# A nanobody against a PqqD family protein

A glutamate on a target loop meets this nanobody's framework through both backbone and side chain, while the nanobody's CDR loops lie against neighbouring helices. The target is a PqqD family protein from a Flavobacteriaceae bacterium, possibly a single domain of it.

Target sequence: MNKITKIKITKEEYKNISKYTAIPIGIVFLEEKKGCYLQGNKEDFEKLLDKLSNYFVEHGTDKKEEINAIGYNIERLIDKLSIIYDEN

Starting nanobody: QVQLQESGGGLVQAGGSLRLSCVASGRTPGKGLAVWFRQAPGKERKFVAAISDEIPKYAESVKGRFTISRDNAKNTVHLQMNSLKPEDTAVYYCHSLYGQLSPDYWGKGTQVTVSS

The predicted pose of the binder on its target:
């Protein structure tokens, strides 16, 4: 049975994710009284992580071979979303 | 959290080769993005190579000389470094983007020293 995970994010983080990649259909953005969330199953979050990783490869570094602002934003997003691997 | 251990560094003369390894533990499969960075003393950390799935990307300074690869059976990422130059001297760090790239989570890395 696929676990449904709810991950707290900010509106700005959601806008950044949407700018970088299409969000898998199984992931829903929720705006609630306590804050904003992404909700979906592990497989859909893995797809999102793969898409963000590809965007990092294409756009996350600059000509000086340094991580740019996009790269750092993706790093923080991946860290936040990686809680799907915090099992047991 | 992902725990990563780098190995394979050493002292080598210019023109030589080294093969770096990065072993991941503490997480499920190594499907995600893996990245090699390097940092010379007093310098900013620099991107070297990345692999997402089976698609590699290289910093311009290492294209044609370095090859990144992944062994999914051993959960290991490799960096084959050929035609080494003194400017390749640095501590090399492996990082997975399913882990954290924050300075607080970086390990010791592996030292590569290329003598003229």
């Amino acid at each position: 049975m696929n676990k449904i995970t709810k991950i707290k994010i900010t509106k700005e983080e959601y806008k950044n994710i949407s700018k970088y990649t299409a969000i898998p259909i199984g992931i829903v953005f929720l705006e609630e009284k306590k804050g904003c969330y992404l909700q979906g199953n592990k497989e859909d979050f893995e797809k999102l992580l793969d898409k963000l990783s590809n965007y990092f490869v294409e756009h996350g570094t600059d000509k000086k071979e340094e991580i740019n602002a996009i790269g750092y934003n993706i790093e923080r997003l991946i860290d936040k979303l990686s809680i799907i691997y915090d099992e047991n | 959290q992902v725990q990563l251990q780098e190995s394979g560094g050493g002292l080598v003369q210019a023109g030589g080769s080294l093969r770096l390894s990065c072993v991941a533990s503490g997480r499920t499969p190594g499907k995600g993005l893996a990245v090699w960075f390097r940092q010379a003393p007093g310098k900013e950390r620099k991107f070297v190579a990345a692999i997402s799935d089976e698609i590699p990307k290289y910093a311009e300074s290492v294209k044609g000389r370095f090859t990144i690869s992944r062994d999914n059976a051993k959960n290991t990422v490799h960096l084959q470094m050929n035609s080494l130059k003194p400017e390749d001297t640095a501590v090399y760090y492996c990082h997975s983007l399913y882990g954290q790239l924050s300075p607080d989570y970086w390990g010791k890395g592996t030292q590569v020293t290329v003598s003229s």

Every structure and effect here comes from computer prediction, not measurement. Numbering runs sequentially along each chain, without an antibody scheme. Replacements are always in the binder, and each variant is compared with the running best, initially the starting nanobody.

## CDR3 and CDR2 on the helices

Problem: Binder L101 and S102 hydrogen-bond through their backbones to target E75, which L101 also lies against. Is predicted binding diminished by L101Y with S102G?

Solution: No, it is undiminished, and the running best stays. Both new residues only graze target D79. Binder L97 picks up target E75 and S82, and R27 reaches target Y85, perhaps compensating.

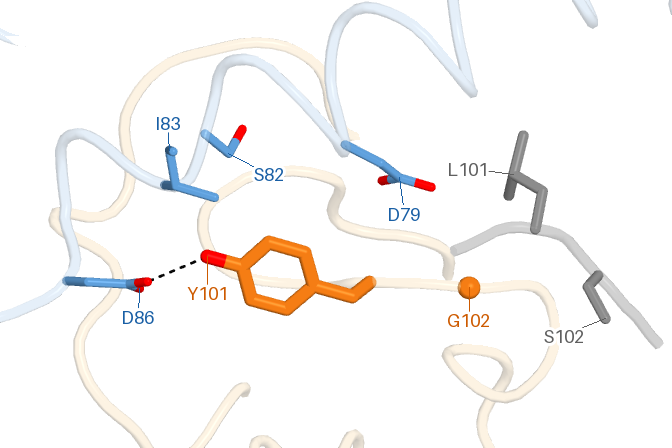
L101Y and S102G near target D79, S82, I83 and D86, with the old binder overlaid on the new pose (old side chains gray, new orange, target blue). Dashes in these pictures mark polar contacts in a single prediction; only those that persist from model to model count as bonds in the text.

Problem: Binder K57 rests on target V57 and hydrogen-bonds to its backbone, while A59 touches target E65. What is the predicted effect of K57T with A59R?

Solution: Negative, and strongly so; the pair is dropped. No reliable pose emerges. Threonine may lack lysine's reach, or arginine may crowd the target loop.

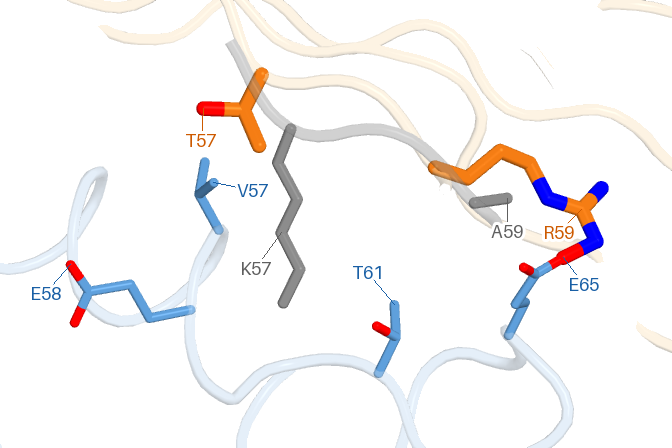
K57T and A59R with target V57, E58, T61 and E65.

Problem: Binder S52 contacts target N54 and V57, Y98 contacts target L49, D50, S82 and Y85, and L101 holds target E75. Would ordering S52F, Y98L and L101D together give me a better binder?

Solution: No, a worse one is predicted, so the running best stays. The pose is too uncertain to assign blame, though an aspartate near acidic target E75 and D79 could be repelled.

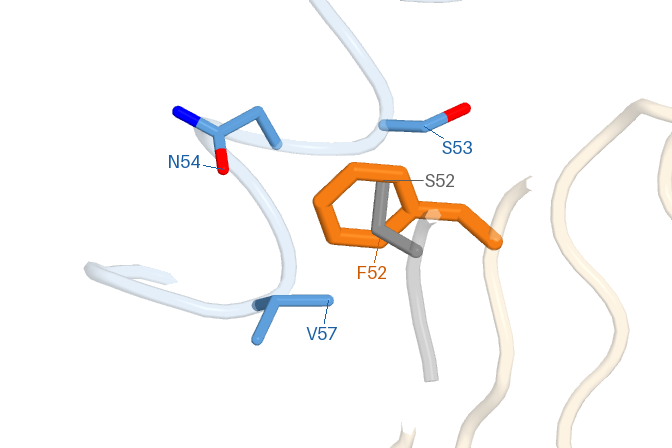
S52F with target S53, N54 and V57.

Problem: Binder S52 hydrogen-bonds to target N54, L97 leans on target I78, and S102 bonds to target E75. Is modelled binding diminished by S52P, L97I and S102Y?

Solution: No, it is about level, and nothing is kept. P52 retains target V57, I97 retains target I78, and Y102 finds no lasting partner. Binder E44 now meets target E66. The lost hydrogen bonds appear dispensable here.

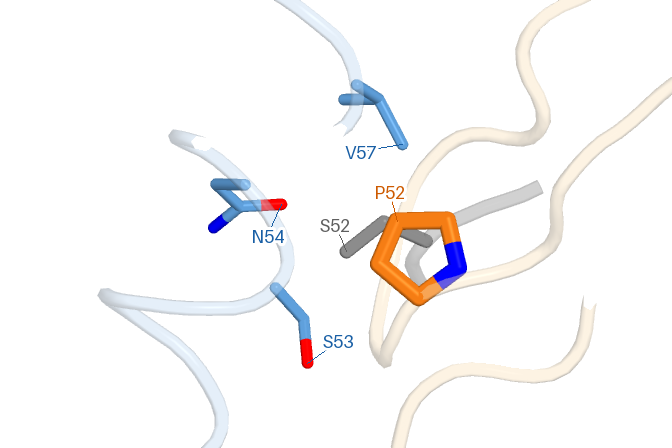
S52P with target S53, N54 and V57.

Problem: Binder Y98 spans target L49, D50, S82 and Y85, G99 grazes target D79, and S102 bonds to target E75. What is the predicted effect of Y98L, G99A and S102T?

Solution: Neutral, leaving the running best in place. L98 settles on target I78, while A99 and T102 make no stable contact. The new hydrophobic contact may offset the ring's loss.

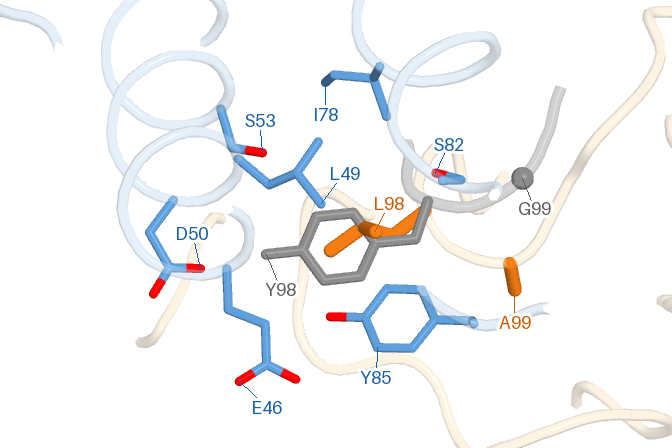
Y98L and G99A with target L49, D50, I78, S82 and Y85.

Problem: Binder K57 contacts target V57, and A59 sits against target E65. Would ordering K57M with A59V give me a better binder?

Solution: No, the prediction is worse, with no dependable pose, and the pair is dropped. Both variants at these positions remove lysine's amine and enlarge the alanine, so either could be responsible.

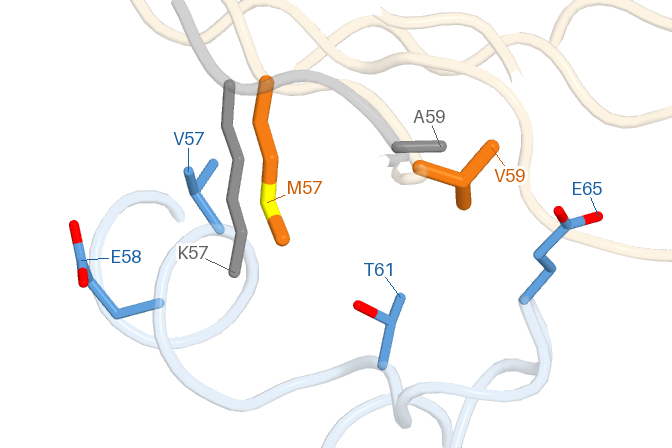
K57M and A59V with target V57, E58, T61 and E65.

## CDR1 and the neighbouring loops

Problem: Binder T28 brushes target Y85, and L97 rests on target I78. Is computed binding diminished by T28V with L97W?

Solution: No, it is essentially unchanged, as is the running best. V28 has no regular partner, while W97 covers target F56, E75 and I78. There seems to be room for a large ring, without evident benefit.

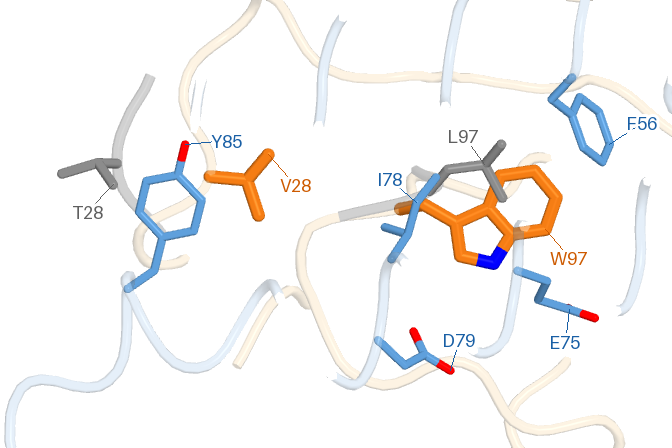
L97W and T28V with target F56, E75, I78, D79 and Y85.

Problem: Binder L33 lies against target S53 and F56, and S102 bonds to target E75. What is the predicted effect of L33F with S102A?

Solution: Neutral, so neither is kept. F33 touches target S53 but loses F56, and A102 makes no lasting contact. Extra bulk at binder position 33 apparently buys no extra packing.

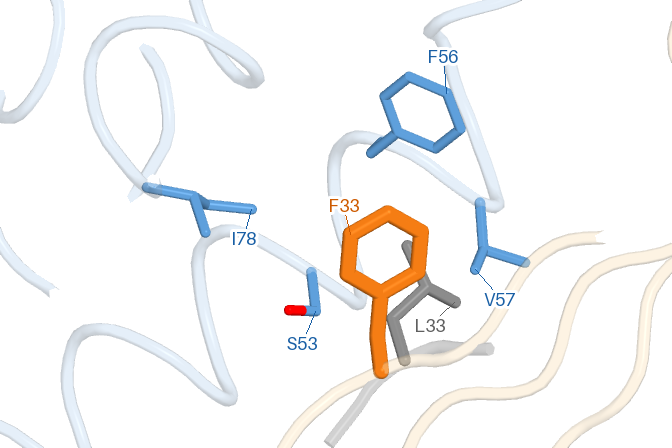
L33F with target S53, F56, V57 and I78.

Problem: Binder T28 grazes target Y85, and P56 in CDR2 has no stable contact. Would ordering T28Y with P56T give me a better binder?

Solution: Yes, a better one is predicted, and it becomes the running best. Y28 has no steady partner and T56 only brushes target V57, but binder I55 now rests on target N54 and V57. Removing proline may let CDR2 resettle, though neither replacement is tested alone. There are apparent costs: binder D53 nears the like-charged target D50, and K57 and S61 lose backbone-mediated hydrogen bonds to target V57 and E65, respectively.

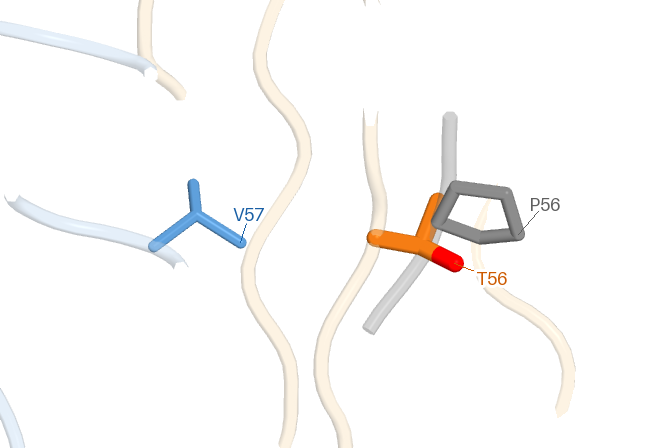
P56T with target V57.

## CDR2 and the hydrophobic face

Problem: Binder S52 now touches target S53 and N54, I55 lies on target N54, V57 and E58, and P103 has no steady contact. Is predicted binding diminished by S52F, I55N and P103G?

Solution: No; it is enhanced, and all three join the running best. F52 covers target D50, S53 and N54. N55 hydrogen-bonds to target N54 and E58 while retaining V57, and G103 stays uninvolved. Binder D53 no longer crowds target D50, though K57 loses a bond to target T61's backbone. A broad ring beside an amide plausibly suits this polar helix surface. S52F also appeared in a poorer variant, so its company seems to matter.

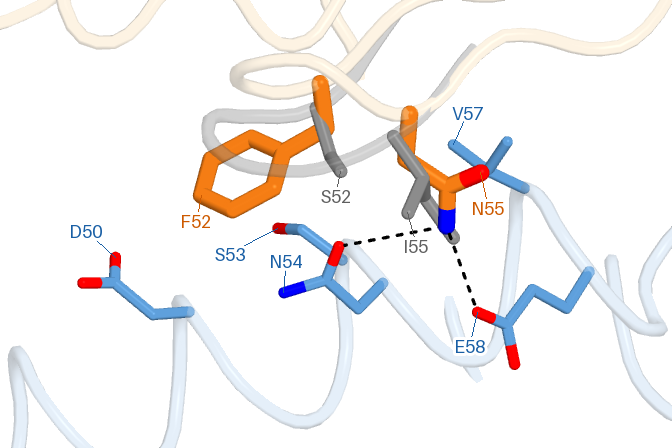
S52F and I55N with target D50, S53, N54, V57 and E58.

Problem: Binder L33 now touches only target S53, and Q100 skims target D79. What is the predicted effect of L33V with Q100G?

Solution: Positive, and both are carried forward. V33 nestles against target S53, F56 and V57, and the G100 backbone hydrogen-bonds to target S82. Smaller residues may allow a closer fit, even though binder D104 now approaches the like-charged target E75. Their separate contributions are unknown.

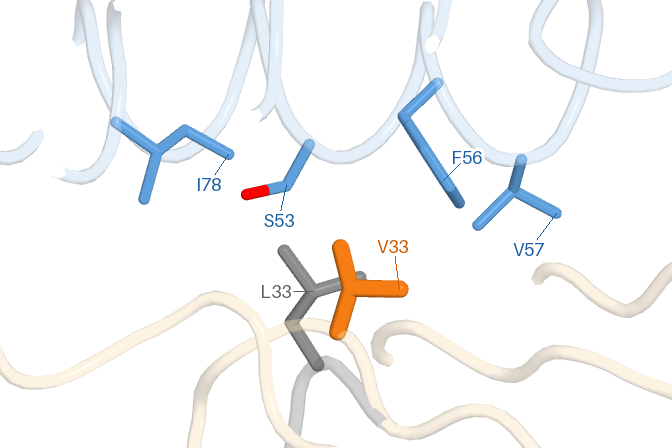
L33V with target S53, F56, V57 and I78.

Problem: Binder G32 has no stable contact, while Y98 now sits among target L49, I78 and Y85. Would ordering G32M with Y98M give me a better binder?

Solution: No, an equivalent one is predicted, so the running best stays. M32 finds no partner and M98 only grazes target I78 and S82. Binder Y28 and V33 also lose packing. A new salt bridge from binder K31 to target D50, plus contacts by P29 and L101, may compensate.

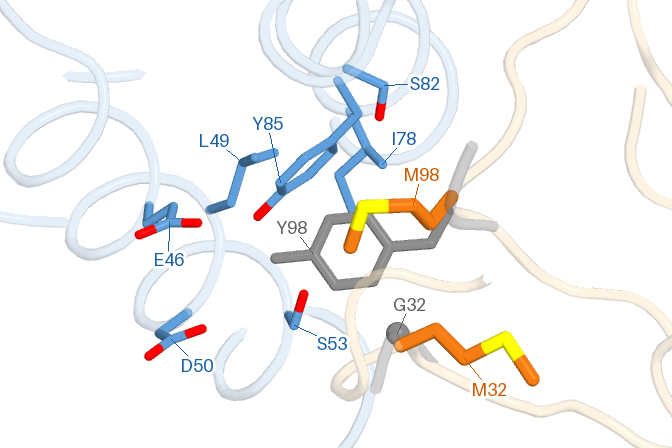
Y98M and G32M with target L49, D50, I78, S82 and Y85.

Problem: Binder D53 and E54 have no steady contacts, and Y98 lies on target L49, I78 and Y85. Is modelled binding diminished by D53Q, E54D and Y98M?

Solution: Yes, diminished, and the variant is dropped. Q53 brushes target D50 and N54, D54 stays free, and M98 keeps only target Y85. Losing the ring may hurt when little makes up for it, although binder K57 regains its bond to target T61's backbone.

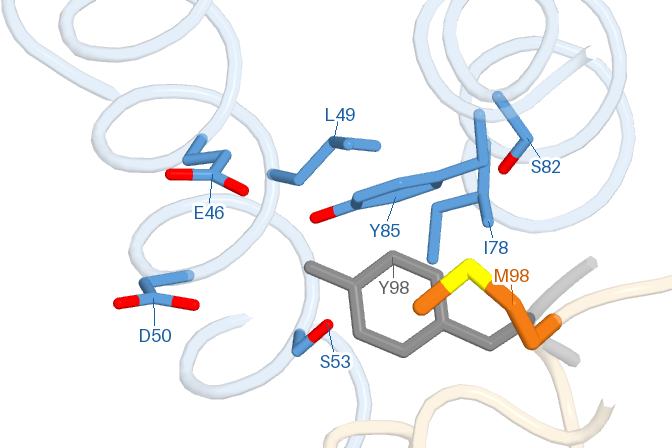
Y98M with target L49, I78, S82 and Y85.

Problem: Binder N55 hydrogen-bonds to target N54 and E58, and Y98 bridges target L49, I78 and Y85. What is the predicted effect of N55L with Y98L?

Solution: Negative, so the running best stands. L55 touches target N54, V57 and E58 without hydrogen bonds, and L98 reaches only target I78. Since Y98L was tolerated in an earlier combination, the missing amide is a plausible cause, though not an isolated one.

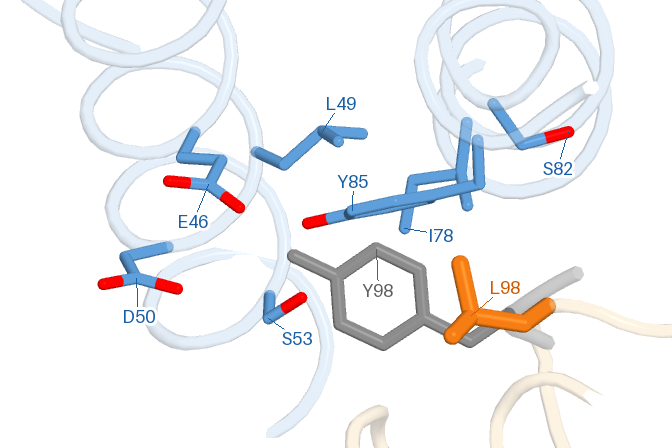
Y98L with target L49, I78, S82 and Y85.

## The acidic edges

Problem: Neither binder E54 nor S102 now has a lasting target contact. Would ordering E54D with S102G give me a better binder?

Solution: No, an equivalent one is expected, and neither is kept. Both positions remain unengaged, which probably explains the tolerance. Binder D104 leaves the vicinity of target E75 without evident gain.

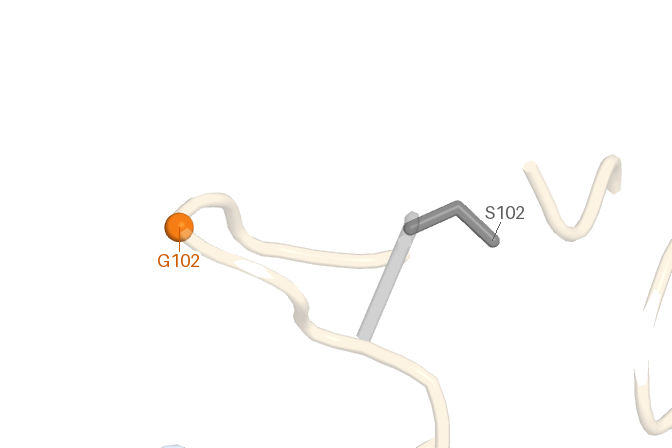
S102G, with the old binder overlaid on the new pose and no target residue close enough to draw.

Problem: Binder D53 has no steady contact, L101 rests on target D86, and D104 sits near acidic target E75 and D79. Is predicted binding diminished by D53Q, L101N and D104G?

Solution: No, it is undiminished, and the running best stays. Q53 grazes target D50 and N54, N101 grazes target D79 and I83, and G104 has no partner. Binder K57 and Y98 gain hydrogen bonds to target T61 and S53, respectively. These gains and the charge relief may merely offset lost leucine packing.

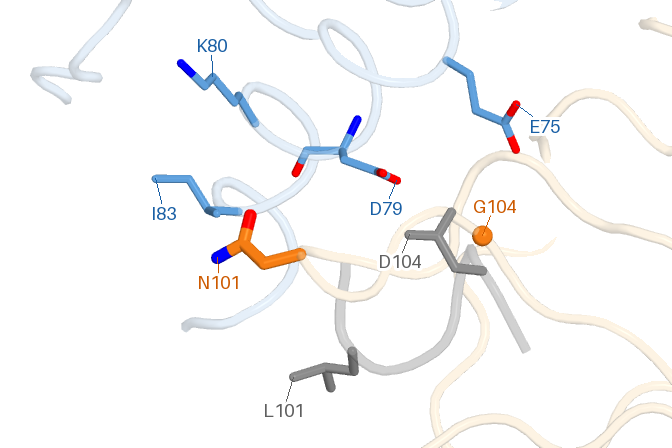
L101N and D104G near target E75, D79, K80 and I83, with the old binder overlaid on the new pose.

## The whole interface

The overall best carries T28Y, L33V, S52F, I55N, P56T, Q100G and P103G. It has a confidently modelled interface and is predicted to bind far better than the start.

Final nanobody: QVQLQESGGGLVQAGGSLRLSCVASGRYPGKGVAVWFRQAPGKERKFVAAIFDENTKYAESVKGRFTISRDNAKNTVHLQMNSLKPEDTAVYYCHSLYGGLSGDYWGKGTQVTVSS

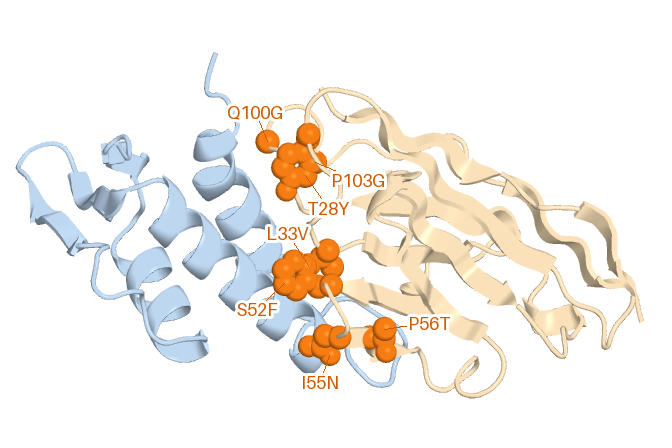
The final complex, target pale blue and binder pale orange, with changed side chains as orange spheres.

On the helices, the predictions favor compact binder V33 against target F56 and V57, aromatic F52 over target D50, S53 and N54, and an amide at 55 for target N54 and E58. They favor a hydrophobic residue at 97 on target I78, tyrosine at 98 among target L49, I78 and Y85, and glycine at 100 beside target S82. Binder R27 and Y28 also meet target Y85. These preferences all come from combined replacements.

At the target loop, binder F37, K46, F47 and S61 hold target K64 through I67, including a salt bridge from K46 to target E66. These binder positions are never varied, so their importance is inferred from contacts alone.

The predictions argue against replacing binder K57 while enlarging A59, and against giving up the amide at 55 together with the ring at 98. Added bulk at 33 or 97 and changes at 102 show no predicted reward.